Researcher: The target is a ginkbilobin-like antifungal protein from Salvia: MGILLMVAESSADTTITQWRCNADEYSANDAYAANVEYIEVMLVSVTPNVGYYYNTQSPADTDICYGLATCSAALTNNDCSDCLSAATASAKEICPFKIGAMVHMVDFALRYENYFFY

The starting nanobody, numbered sequentially along its chain, is: EVQLVESGGGLVQPGGSLTLSCAASGSISSFDSLAWYRQAPGKKRELVAGINDDGSTLYMDSVKGRFTISRDNAKNSVYLQMNSLRAEDTAVYYCAAIRETSPLKLRAYWGQGTLVTVSS

Modelled complex:
């Protein structure tokens, strides 16, 4: 496979309309860090294929990360995926190492927390 | 329902300052966030600065250190102090009040905008 993963560029409106960070932090060495990454990967990869609304939790029994993502029905599958990838990058920038983060843009949004919220 | 009215826009020289005000017709304390957006001709509307109900703020990179968002719940008002203005800050500025109605679902209320022109 020779296709490079593109930086998320999209015709979707990427204007941030809301953000929120959980005040608590985790360390890069915590088990939770891997669970956040799992959630981010799953939100990006699965949401376009299951109707543009997707919630899930990390598979471990402990330090569970819960995630939710949405895309506007007007987006293509590729746009939804690219936009959610950009949203994960924005969450890392705005809420670095925060136990929870939410980034909402005009056409898509995602959130993760260490508690059930959906 | 809330109505938002911006004021304070105008013509200013590069390096100058302006204070934008946004008056709400009702209480702003119930919103999850308040924000200023701007739209230059031929460009998408973009977030300039936001302030959440917990006081945390977010600024776009090009305005950090120059612009300050603030709120006065008693006056139902939101402000944007703009210092060291540059030509690229020329745009219509919009105030917005945002409420989360369910997880990841927002309702936004917008003002009509106020024009800021930075030119010699």
């Amino acid at each position: 496979m020779g296709i490079l993963l593109m930086v998320a560029e999209s015709s979707a409106d990427t204007t941030i309309t809301q953000w929120r960070c959980n005040a608590d932090e985790y360390s890069a060495n915590d088990a939770y860090a891997a669970n956040v990454e799992y959630i981010e990967v799953m939100l990006v990869s699965v949401t376009p294929n299951v109707g543009y609304y997707y919630n899930t939790q990390s598979p471990a029994d402990t330090d569970i990360c819960y995630g939710l993502a949405t895309c506007s029905a007007a987006l293509t599958n590729n746009d939804c995926s690219d936009c959610l990838s950009a949203a994960t990058a924005s969450a890392k920038e705005i809420c670095p190492f925060k136990i929870g983060a939410m980034v909402h843009m005009v056409d898509f949004a995602l959130r993760y927390e260490n508690y059930f919220f959906y | 329902e809330v109505q938002l009215v911006e004021s304070g826009g105008g013509l200013v020289q590069p390096g100058g300052s302006l204070t934008l005000s946004c008056a709400a017709s009702g209480s702003i304390s119930s919103f999850d966030s308040l924000a200023w957006y701007r739209q230059a001709p031929g460009k998408k509307r973009e977030l300039v600065a936001g302030i959440n109900d917990d006081g945390s703020t977010l600024y776009m990179d090009s305005v950090k250190g120059r612009f300050t968002i603030s709120r006065d719940n008693a006056k139902n008002s939101v402000y944007l102090q703009m210092n060291s203005l540059r030509a690229e800050d020329t745009a219509v500025y919009y105030c917005a009040a945002i409420r989360e109605t369910s997880p990841l679902k927002l309702r936004a209320y917008w003002g009509q905008g106020t024009l800021v022109t930075v030119s010699s």

Modeller: All structures and binding effects here are computed predictions, not measurements.

Researcher: True or false: S33T, in CDR1, strengthens predicted binding.

Modeller: True, predicted binding improves, making this the current lead. Threonine keeps serine's hydrogen bond to target Q18 and also packs against target W19, probably through its extra methyl group.

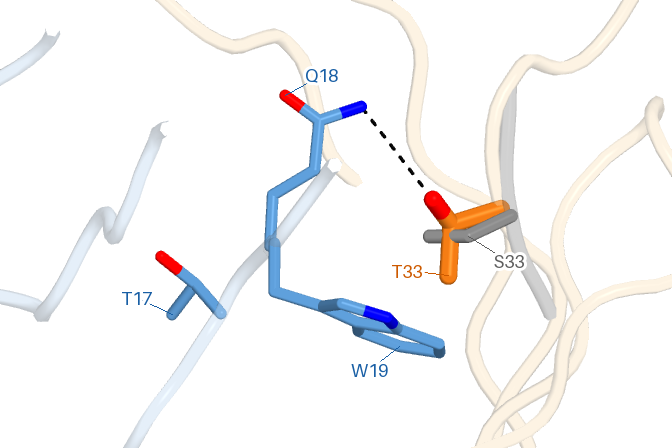
S33T beside target T17, Q18 and W19, with the old side chain gray, the new one orange and target residues blue. Dashes in these pictures mark polar contacts in a single prediction; only those that persist from model to model count as bonds in the text.

Researcher: Would you expect E100T/L106R, in CDR3, to loosen the binder's hold?

Modeller: Yes, the predicted hold loosens greatly, so the lead stays. E100 only grazes the target, while L106 rests against target T17, Q18 and H104. The variant cannot be placed reliably. A charge may suit leucine's site poorly, but either substitution could be responsible.

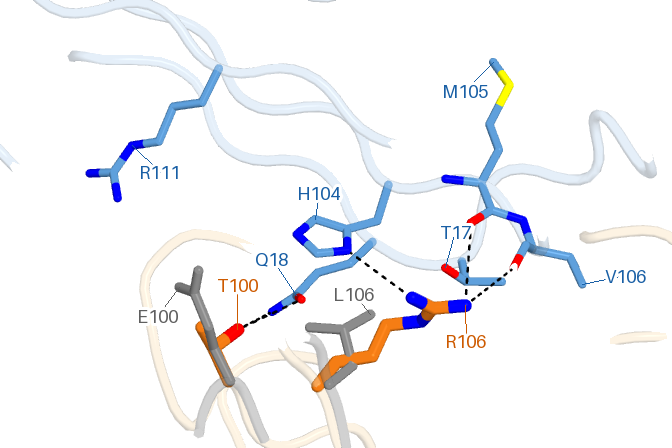
L106R and E100T near target T17, Q18, H104 and R111.

Researcher: What consequence does N52M/L58V/I98F have?

Modeller: Modelled binding becomes weaker, and the set is dropped. In CDR2, M52 reaches target C21 but gives up asparagine's hydrogen bond to the target's W19 backbone, and the shorter V58 loses target I16. F98 fits closer against target T17 and Q18. The binder also shifts, and its framework loses contact with target T15, so the losses seem to outweigh the gains.

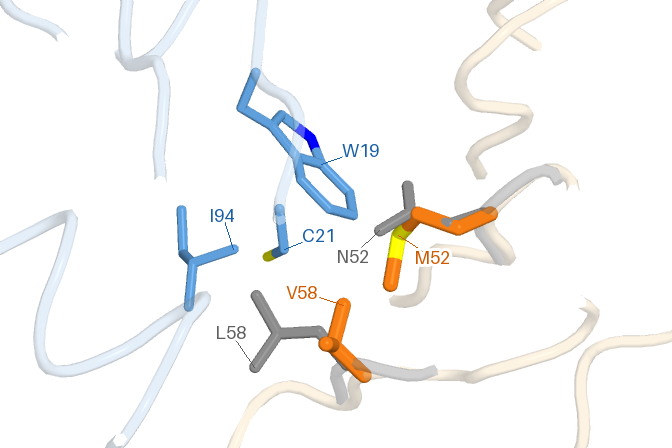
L58V and N52M near target W19, C21 and I94, with the old binder laid onto the new pose.

Researcher: True or false: L58A/L104F strengthens predicted binding.

Modeller: False; it is predicted to get far weaker, and the lead stands. Binder L58 covers target I16, W19 and I94, while binder L104 nestles among target residues including L68, A69, M102, A109 and L110. Alanine may be too small or phenylalanine too bulky, but there is no dependable structure to check.

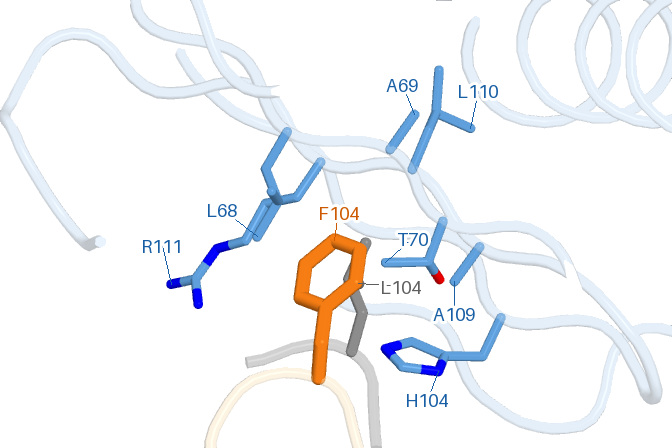
L104F among target L68, A69, T70, A109 and L110.

Researcher: Would you expect P103Y/L106H to loosen the hold?

Modeller: Yes, the computed hold is much looser, so neither is kept. Where proline makes only glancing contact, Y103 lies against target L68, F117 and Y118, hydrogen bonding to the backbone of the latter two. H106 hydrogen bonds to target T17 and H104 but loses leucine's packing with target Q18, and binder L104 loses target M102. New polar bonds may not repay the cost of shedding water and disturbing packing.

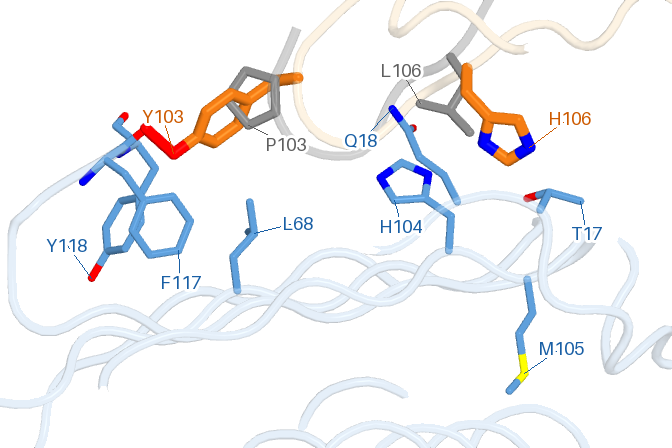
L106H and P103Y near target T17, L68, H104, F117 and Y118.

Researcher: What does D54R/L106I do to binding?

Modeller: Predicted binding weakens, leaving the lead unchanged. Binder D54 forms a salt bridge with target R20, and arginine puts two positive charges together instead. I106 keeps target T17 and H104 but loses Q18. Repulsion is a plausible cause, though this round doesn't isolate it.

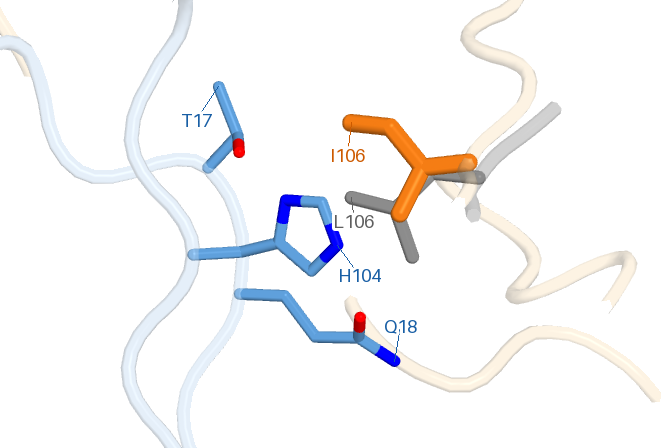
L106I beside target T17, Q18 and H104.

Researcher: True or false: D53Q/L58E strengthens predicted binding.

Modeller: False; modelled binding falls sharply, and the pair is discarded. No reliable arrangement emerges. Glutamine removes the charge that pairs D53 with target R20, and glutamate brings a charge to the hydrophobic target patch under L58. Either could hurt.

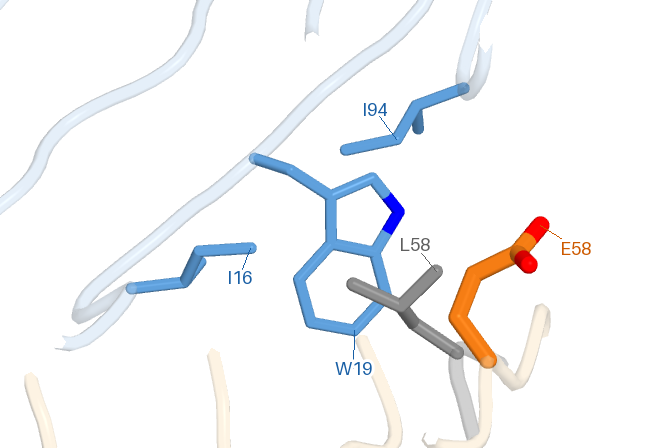
L58E near target I16, W19 and I94, with the variant laid onto the earlier design's pose.

Researcher: Would you expect L58V/L106F to loosen the hold?

Modeller: Yes, it is predicted to loosen greatly, so the lead still carries only S33T. Both leucines supply packing, around target W19 and H104 respectively. Shortening one or enlarging the other may spoil the fit, but the variant's placement is too uncertain to say.

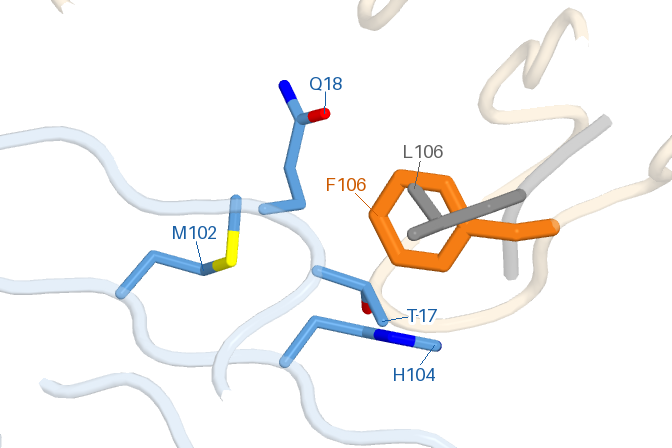
L106F near target T17, Q18, M102 and H104.

Researcher: What consequence does I98V/L106I have?

Modeller: Predicted binding becomes stronger, and both join the current lead. V98 settles against target Q18, which isoleucine only brushes, while I106 keeps target T17 and H104 and releases Q18. Target R111 gains a salt bridge from binder E100 and packing from binder L104, although binder T33 loses its hydrogen bond. L106I also appears in the weaker D54R pair, so its partner seems to matter.

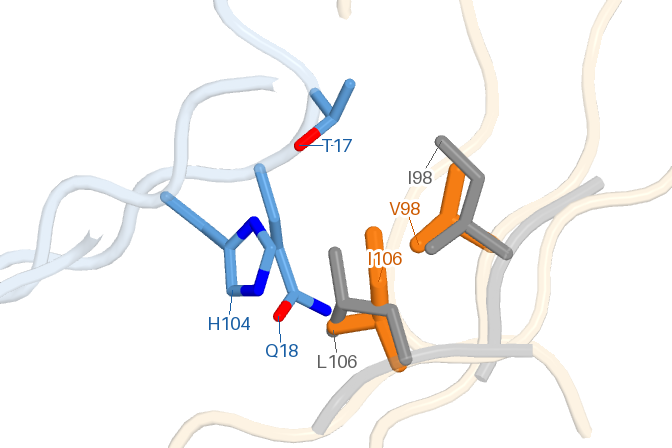
L106I and I98V beside target T17, Q18 and H104.

Researcher: True or false: D32N/I51V/V98Y strengthens predicted binding.

Modeller: False; computed binding gets much weaker, and the lead stays. Y98 adds packing and a backbone hydrogen bond at target T17, and position 51 remains marginal. However, N32 loses aspartate's backbone hydrogen bond to target R20, binder D54 loses its salt bridge, and binder N52 its bond to target W19. The large ring may unsettle these contacts, though the lost charge could also matter.

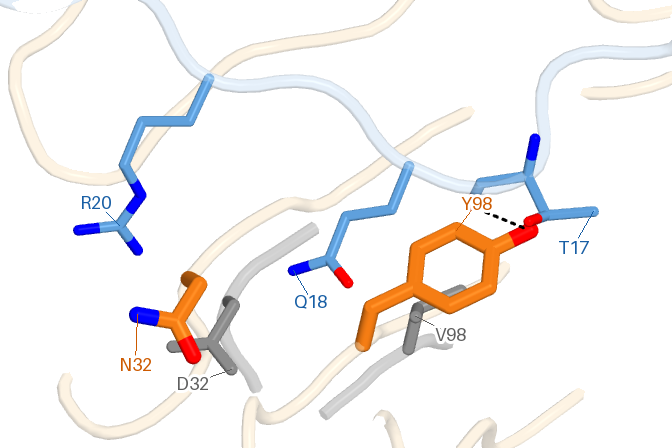
V98Y and D32N near target T17, Q18 and R20.

Researcher: Would you expect I106F to loosen the hold?

Modeller: Yes, the modelled hold loosens greatly, so I106 remains. Phenylalanine keeps target H104 and reaches Q18 and M102, but leaves T17. As a lone substitution, it suggests that this site prefers a compact aliphatic side chain to an aromatic ring.

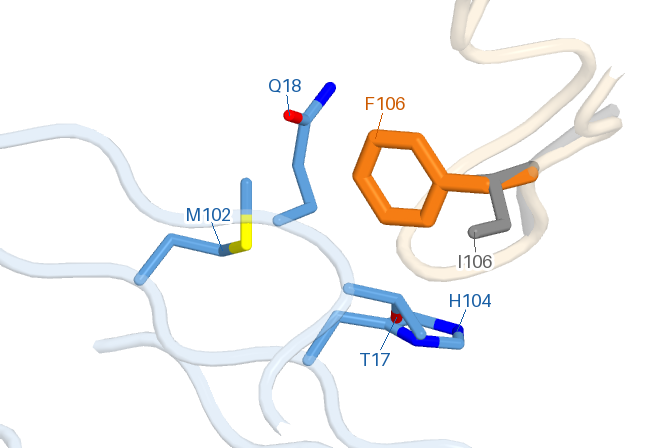
I106F among target T17, Q18, M102 and H104.

Researcher: What does T57G, in CDR2, do to binding?

Modeller: It weakens predicted binding, and T57 stays. Both residues merely skim target W19, so local contacts don't explain it. Binder L104 loses target R111, and glycine may make CDR2 too flexible.

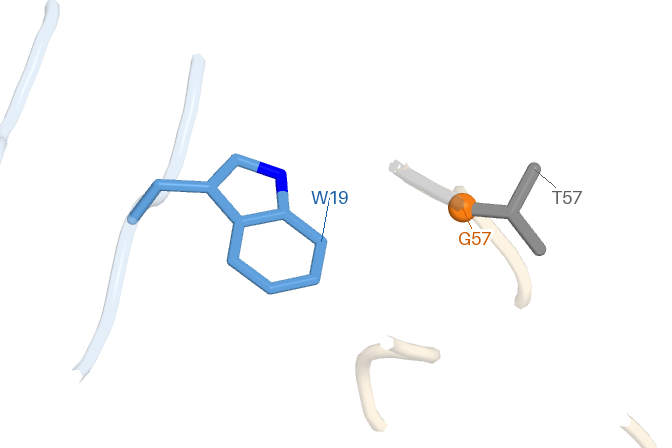
T57G beside target W19.

Researcher: True or false: L58V alone strengthens predicted binding.

Modeller: False; the prediction is far weaker, so L58 is retained. Both side chains touch target W19 and I94, but valine is shorter and may fill the space less well. Binder D54 also loses its salt bridge to target R20. The contacts only partly explain so large a drop.

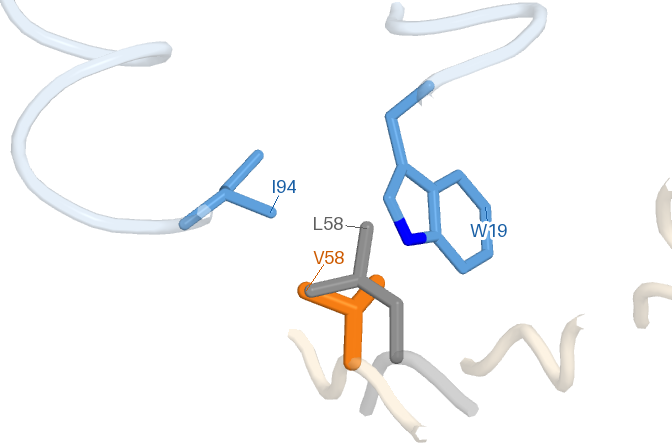
L58V beside target W19 and I94.

Researcher: Would you expect D32R/G50A/V98A to loosen the hold?

Modeller: Yes, the expected hold is far looser, and the lead is unchanged. Without a trustworthy structure, the causes are tentative: R32 could repel target R20, which D32 contacts, A50 could crowd target W19, and A98 could lose valine's packing against target Q18.

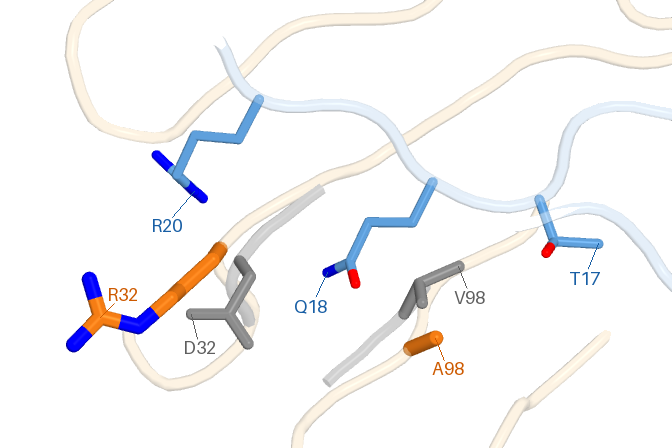
D32R and V98A near target T17, Q18 and R20, with the variant laid onto the earlier design's pose.

Researcher: What consequence does S102G/R107I/A108I have?

Modeller: Modelled binding becomes stronger, making this the current lead. None of the original residues contacts the target consistently, and of the new ones only I108 does, against target T17. Binder T33 regains its bond to target Q18, and binder L58 regains target I16. Binder D32 replaces D54 in a salt bridge with target R20, while binder E100 loses its bridge to target R111. The added packing may help, but no substitution earns the credit alone.

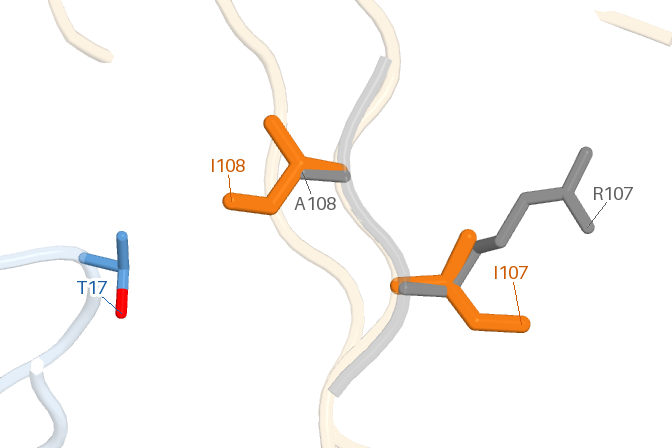
A108I and R107I with target T17.

Researcher: True or false: N52F/L58V/P103W strengthens predicted binding.

Modeller: False; it is predicted to get much weaker, with no credible pose, and the set is dropped. F52 cannot make asparagine's side-chain hydrogen bond to target W19, and tryptophan may disrupt proline's contacts with target R111 and F117. L58V is damaging alone, so the aromatics' share is unclear.

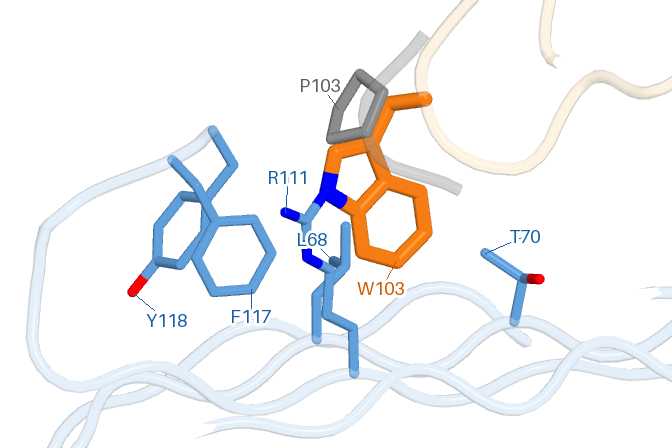
P103W near target L68, R111, F117 and Y118.

Researcher: Which design is best overall?

Modeller: S33T/I98V/S102G/L106I/R107I/A108I, which has a confidently modelled interface and is predicted to bind far better than the start: EVQLVESGGGLVQPGGSLTLSCAASGSISSFDTLAWYRQAPGKKRELVAGINDDGSTLYMDSVKGRFTISRDNAKNSVYLQMNSLRAEDTAVYYCAAVRETGPLKIIIYWGQGTLVTVSS

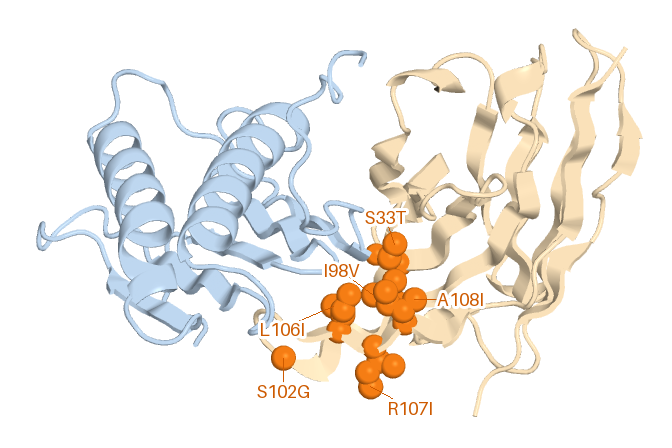
The final complex, with the target pale blue, the binder pale orange and side chains that differ from the start as orange spheres.

Researcher: What does this target want from a binder?

Modeller: The predictions favor closely fitted aliphatic side chains: binder L58 on target I16, W19 and I94, binder L104 in the patch around target L68, M102 and L110, and binder V98, I106 and I108 along target T17 and Q18. They also favor small polar residues, T33 and N52, bonding to target Q18 and the W19 backbone, and acidic ones, D32, D53 and E100, around target R20. Framework Y37, R45 and L47 hold target T15 and I16.

The clearest things to avoid are valine at binder position 58, phenylalanine at 106 and glycine at 57. Combined substitutions also argue, less directly, against positive charge near target R20, charges at binder 58 or 106, and large aromatics at 98, 103 or 104. In these predictions, fit appears to matter more than added contacts.